# Nanobody recognition of a beta-lactamase-related protein

A phenylalanine on a beta strand is the most distinctive residue of this site on a beta-lactamase-related domain-containing protein from Burkholderiaceae. Around it lie a helix bearing a glutamate and loops rich in glycine and aspartate. The structures and binding changes described here are a computational model's predictions, not experimental observations.

Target sequence: MKKRRISPEEFISKVNAELPRMPGYVHGMCVFLYPDGVDAAYASGYDVHPKSALTRGVVGYAASQVLFYFDVNPQISRVP

Starting nanobody: QVQLQESGGGLVQAGGSLRLSCAASGRTSSIFSMGWFRQAPGKEREFVAAVHWPDDSTYYADSVKGRFTISRDNAKNTVFLQMNSLKPEDTAVYYCAGRRSVHLSRDVDRYNYWGKGTQVTVSS

Numbering runs sequentially along each chain rather than by an antibody scheme, and every edit is to the nanobody. Initially, its Phe32 (CDR1) and Val102 (CDR3) both rest against target Phe32, while its Arg27 (CDR1) forms a salt bridge with target Glu9. Each candidate is made from, and compared with, the best design so far.

1. R100S+S101D+V102I is predicted to be strongly deleterious, and no reliable binding pose emerges. In the starting CDR3, Arg100 hydrogen-bonds to the backbone of target Gly37, and Ser101 to target Asp36. An aspartate at 101 would face a like charge, a plausible but unisolated cause.

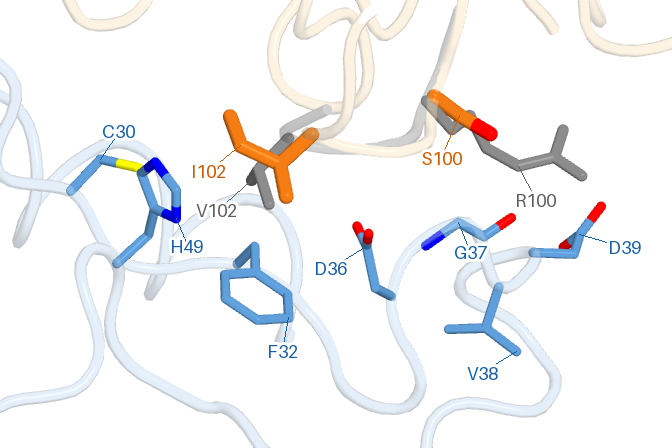
V102I and R100S overlaid on the earlier pose near target Phe32, Asp36, Gly37 and His49, with old side chains gray, new ones orange and target residues blue. Only one of the repeated predictions is pictured each time, with dashes for its possible hydrogen bonds; only those that persist from model to model count as bonds in the text.

2. With P54S+S101N+H103N, predicted affinity is far lower and the placement uncertain. Pro54 in CDR2 normally lies against target Gly28 and Cys30, making a backbone hydrogen bond with the glycine. Serine lacks proline's rigid nonpolar ring, and Asn101 may not reproduce the short serine link to target Asp36.

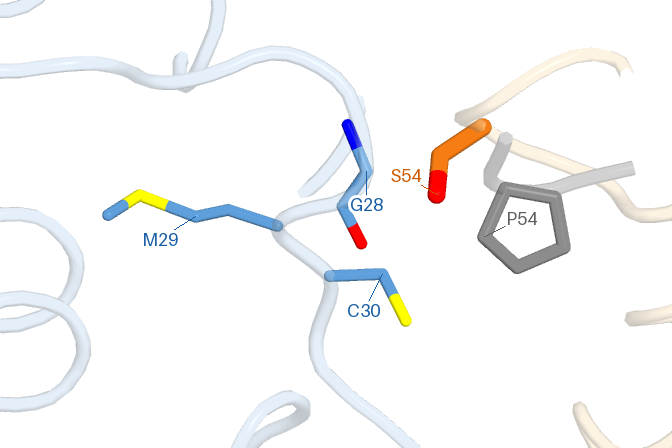
P54S beside target Gly28, Met29 and Cys30.

3. F32W+D55P+R100K is predicted to be severely damaging, leaving no dependable complex. Tryptophan may be too large for the contact with target Phe32. Proline could also distort CDR2, where Asp55 skirts target His27 and Gly28, and lysine offers fewer hydrogen-bond donors than Arg100.

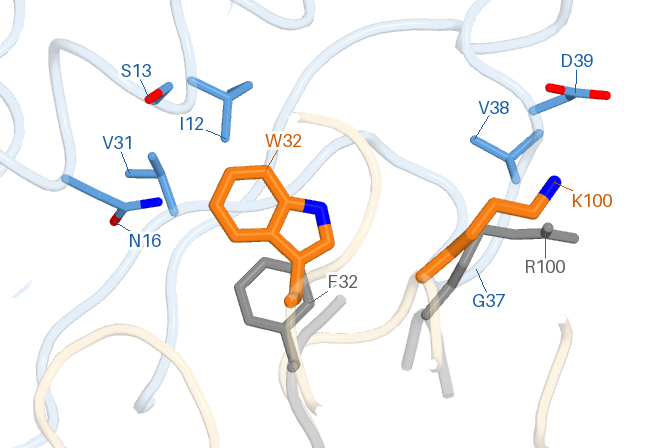
R100K and F32W with target Ile12, Asn16, Val31, Gly37 and Val38.

4. F32Y+V102I is predicted to be beneficial and becomes the best design so far. Tyr32 retains the aromatic contact with target Phe32 and adds a hydrogen bond to the backbone of target Val31. Like valine, Ile102 sits against target Phe32 and His49 and hydrogen-bonds through its backbone to target Asp36. Both edits enlarge a side chain while preserving its contacts, and either could supply the gain.

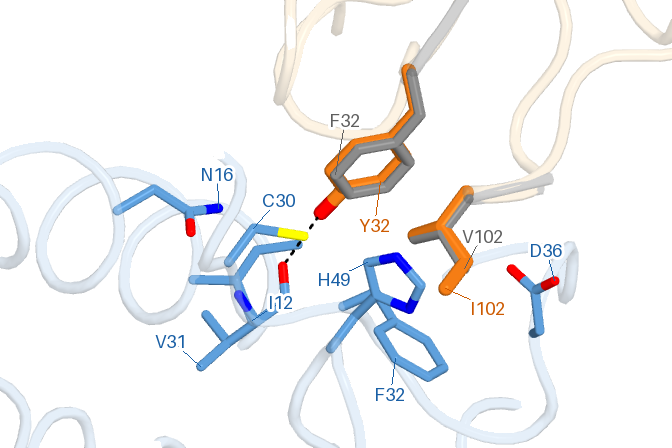
V102I and F32Y around target Val31, Phe32, Asp36 and His49.

5. D56Q+I102V+H103Y is predicted to be very harmful, and the model cannot settle on a pose. Valine already served at 102 in the starting design, so suspicion falls more on the other edits. Asp56 only brushes target His27, and His103 target Asp36 and His49, but larger replacements might crowd these margins.

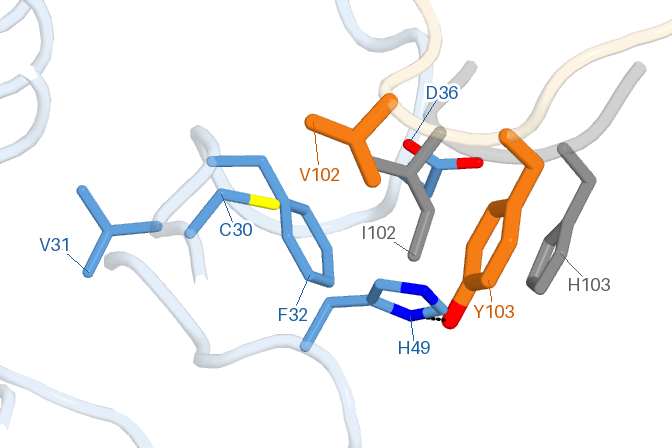
I102V and H103Y near target Phe32, Asp36 and His49.

6. Predicted affinity is lower for S30I+R106D. Ile30 in CDR1 rests on target Glu9, which serine only grazed, but Pro54 loses its backbone bond to target Gly28. Position 106 has no stable target contact before or after, so any effect of its charge reversal is presumably indirect.

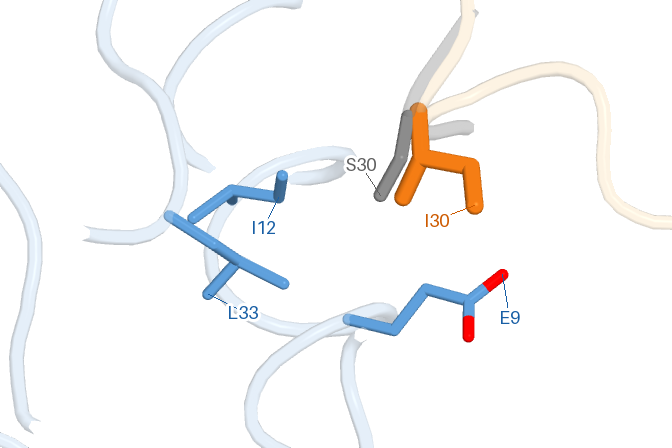
S30I beside target Glu9, Ile12 and Leu33.

7. R27Y+S29A+N112L is predicted to be deleterious. Ala29 settles against target Ser13, but uncharged Tyr27 trades the salt bridge with target Glu9 for a glancing contact. Arg100 also loses its hydrogen bond to target Gly37, and these polar losses may outweigh the new packing. Position 112 stays off the interface.

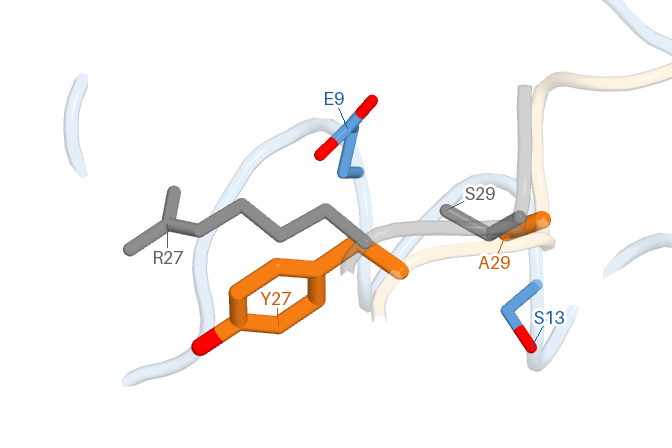
S29A and R27Y with target Glu9 and Ser13.

8. Y32F+W53R+D56G is predicted to be damaging. The nanobody's Phe32 contacts target Cys30 and Phe32 but gives up the bond to target Val31. In CDR2, Arg53 does not replace tryptophan's contact with target Asn16, Gly56 no longer reaches target His27, and Pro54 loses its backbone bond. A loosened CDR2 is one possible explanation.

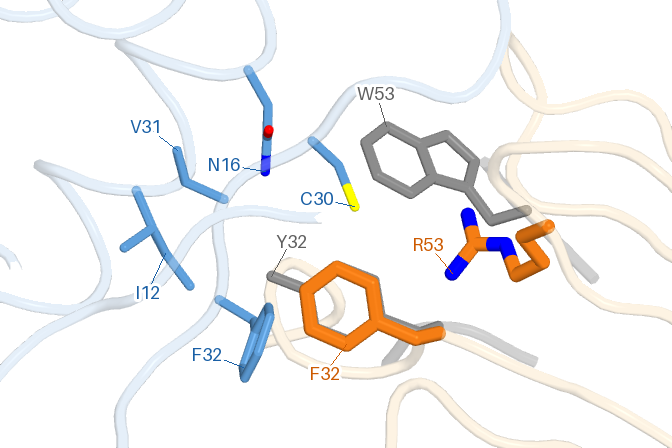
Y32F and W53R near target Asn16, Cys30, Val31 and Phe32.

9. For Y32D+R100F, predicted affinity is much lower, with no trustworthy pose. Aspartate puts a charge where a ring met target Phe32, and the side chain of Phe100 cannot donate a hydrogen bond to the backbone of target Gly37. Both edits appear mismatched to their partners.

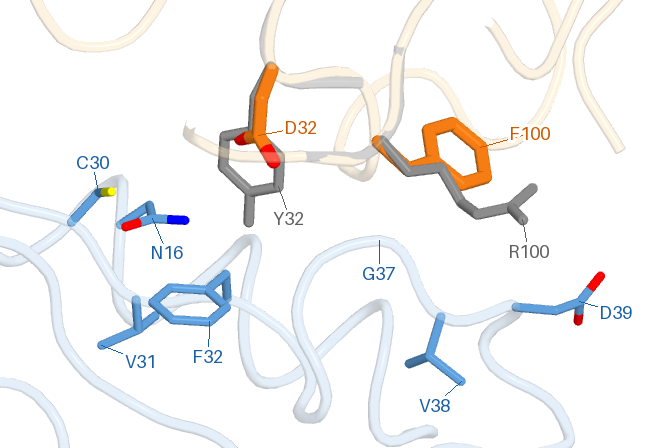
Y32D and R100F overlaid on the earlier pose, with target Val31, Phe32, Gly37 and Val38.

10. R27L+D55H+I102A is predicted to be highly deleterious, and the binding mode is unresolved. Leucine cannot form the salt bridge with target Glu9, and His55 alters a peripheral CDR2 contact. Alanine is probably too short to cover target Phe32 and His49 as Ile102 does.

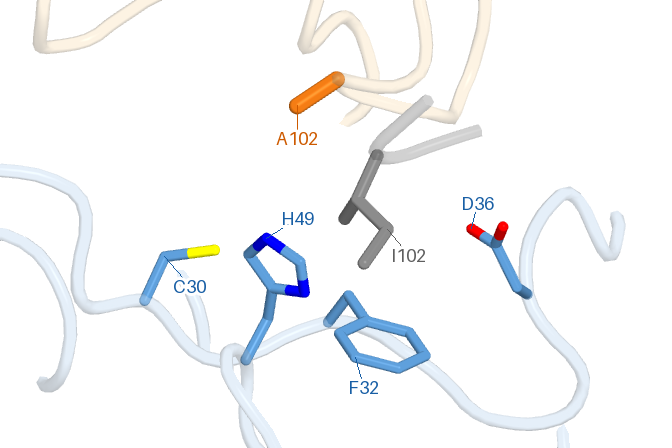
I102A overlaid on the earlier pose beside target Cys30, Phe32, Asp36 and His49.

11. S30D+Y32W+I102D is predicted to be very harmful, again without a credible complex. Asp30 would approach target Glu9, while Asp102 would bring charge to a hydrophobic contact next to target Asp36. Tryptophan at 32 also recurs from candidate 3, though never on its own.

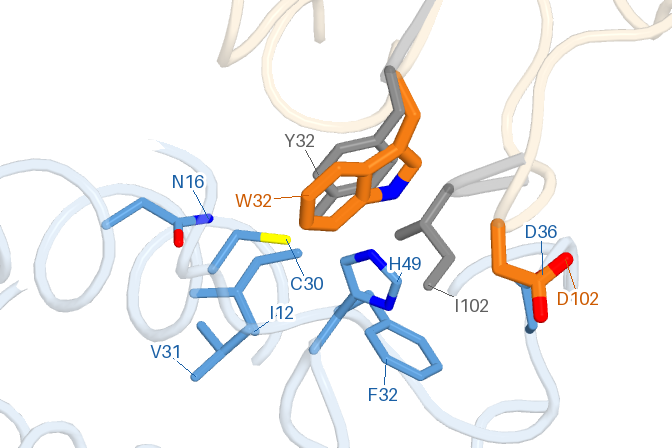
I102D and Y32W overlaid on the earlier pose around target Val31, Phe32, Asp36 and His49.

12. Predicted affinity falls sharply with R27N+P54T+I102R, and no firm pose is found. The edits remove the charge facing target Glu9 and the ring lying on target Gly28 and Cys30. They also put a long, charged side chain at 102, where compact hydrocarbon seems better suited to target Phe32.

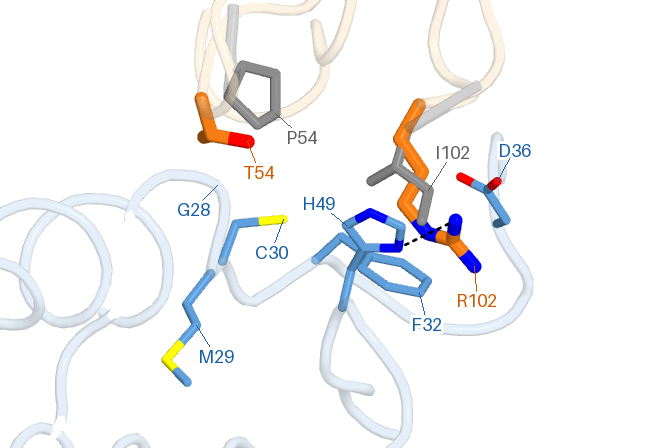
I102R and P54T with target Gly28, Cys30, Phe32 and His49.

13. R27T+S30G+R100S is predicted to be neutral and is not carried forward. Thr27 packs against target Glu9 without a salt bridge, Gly30 loses its faint contacts, and Ser100 merely skims target Asp36 and Gly37. The contacts do not explain this tolerance. Neither arginine appears indispensable, which tempers the reading of candidate 7 and points further toward S101D in candidate 1.

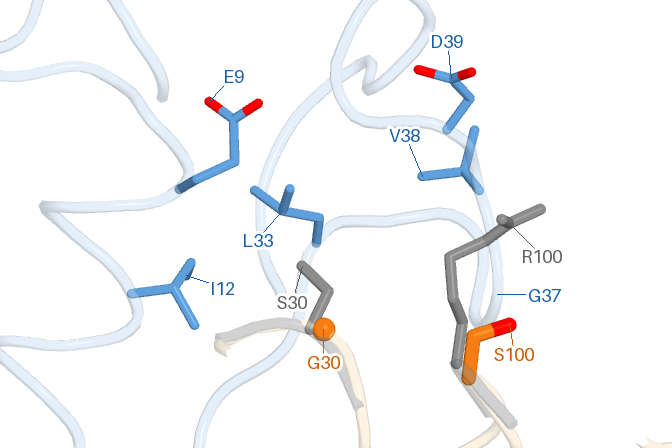
R100S and S30G near target Glu9, Ile12, Gly37 and Val38.

14. S30I+Y32F+W53L is predicted to be advantageous and becomes the best design so far. Ile30 gains packing against target Glu9, probably along its aliphatic stem. The nanobody's Phe32 keeps the aromatic contact without the bond to target Val31, and Leu53 leaves target Asn16. S30I and Y32F each appeared in a less favorable candidate, so their value may depend on accompanying edits.

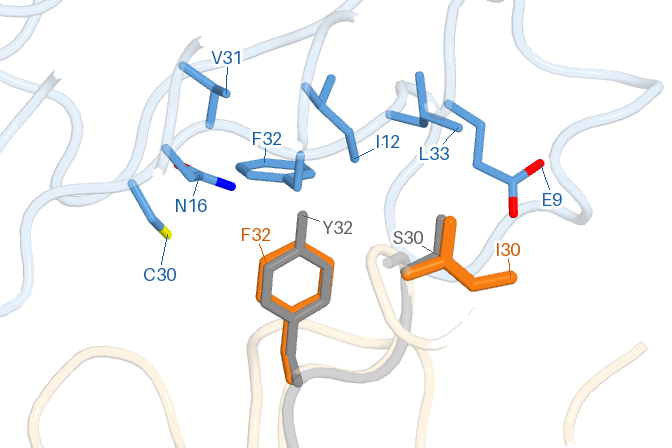
Y32F and S30I with target Glu9, Ile12, Val31 and Phe32.

15. With H52R+D56G+H103E, predicted affinity is higher, and all three edits are kept. Arg52 in CDR2 lies against target His49, which the shorter histidine hardly reached. Elsewhere, Asp55 gains a hydrogen bond to that same residue, the nanobody's Phe32 reaches target Val31, and Arg100 reaches target Asp39. These gains apparently outweigh the costs: Gly56 forfeits a hydrogen bond to target His27, Ser29 leaves target Ser13, and Glu103 sits near the like-charged target Asp36.

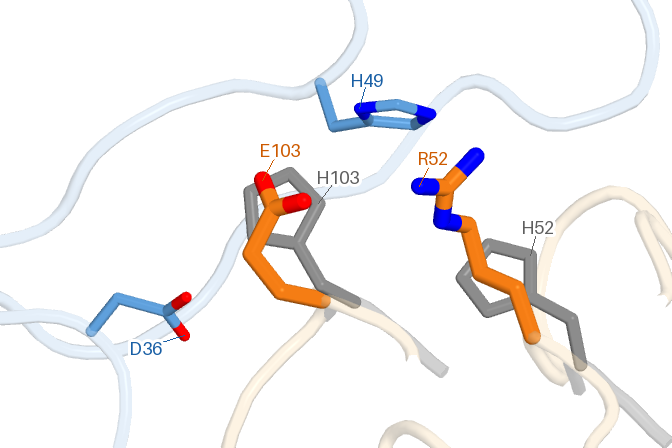
H52R and H103E beside target Asp36 and His49.

16. S33T+R110K is predicted to be helpful and is carried forward. These conservative edits lie in CDR1 and CDR3, and neither position contacts the target steadily before or after. An effect on loop shape is possible, but the contacts offer no explanation.

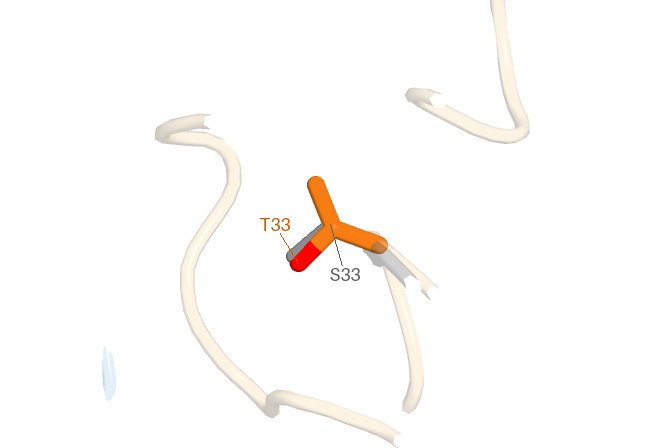
S33T, with no target residue close enough to be drawn.

17. I30T+S101P is predicted to be severely damaging, with no convincing pose. Threonine offers target Glu9 less packing surface than isoleucine. Proline removes the hydroxyl that bonds to target Asp36 and constrains the backbone just before Ile102, making it the likelier culprit, though the edits are not separated.

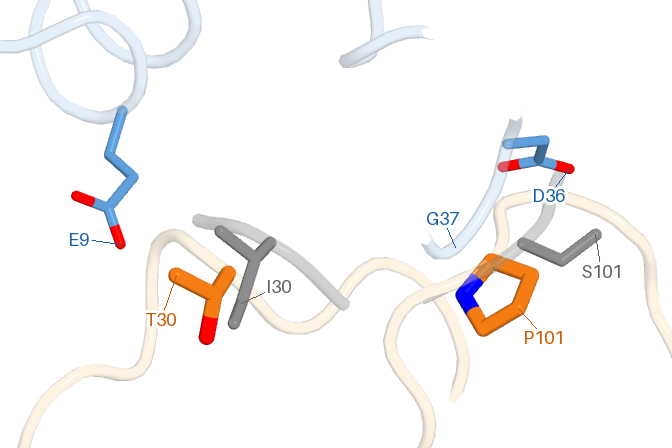
S101P and I30T near target Glu9, Asp36 and Gly37.

The best design overall is candidate 16, carrying S30I+S33T+H52R+W53L+D56G+V102I+H103E+R110K. Its predicted affinity is far higher than the starting nanobody's, and its interface is modelled with confidence.

Final nanobody: QVQLQESGGGLVQAGGSLRLSCAASGRTSIIFTMGWFRQAPGKEREFVAAVRLPDGSTYYADSVKGRFTISRDNAKNTVFLQMNSLKPEDTAVYYCAGRRSIELSRDVDKYNYWGKGTQVTVSS

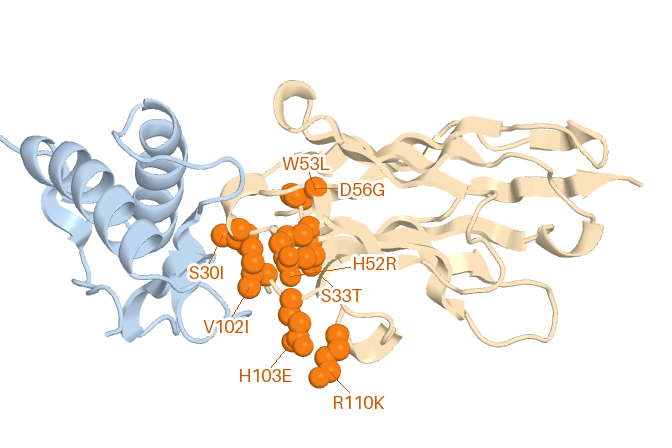
The final complex, with the target pale blue, the nanobody pale orange and side chains that differ from the start as orange spheres.

The predictions favor a binder that meets target Phe32 with two nonpolar side chains. One is phenylalanine or tyrosine at 32, where the final phenylalanine also reaches target Ile12, Cys30 and Val31. The other is isoleucine or valine at 102, which also covers target His49 and bonds through its backbone to target Asp36. Beside them, the favored designs keep a small hydroxyl, Ser101, for target Asp36 and a rigid Pro54 against target Gly28 and Cys30.

At the rim, the best model uses Arg52 against target His49, Arg27 and Ile30 at target Glu9, Ser29 at target Ser13, and framework Arg72 for a hydrogen bond to target His27. Arg100 bonds to the backbone of target Gly37 and Val38, although it and Arg27 appear replaceable in at least one combination.

The predictions argue against tryptophan or aspartate at 32, alanine or a charged residue at 102, and replacing Ser101 or Pro54. Each of these edits is tested only alongside others, so the cautions are inferences from recurring patterns.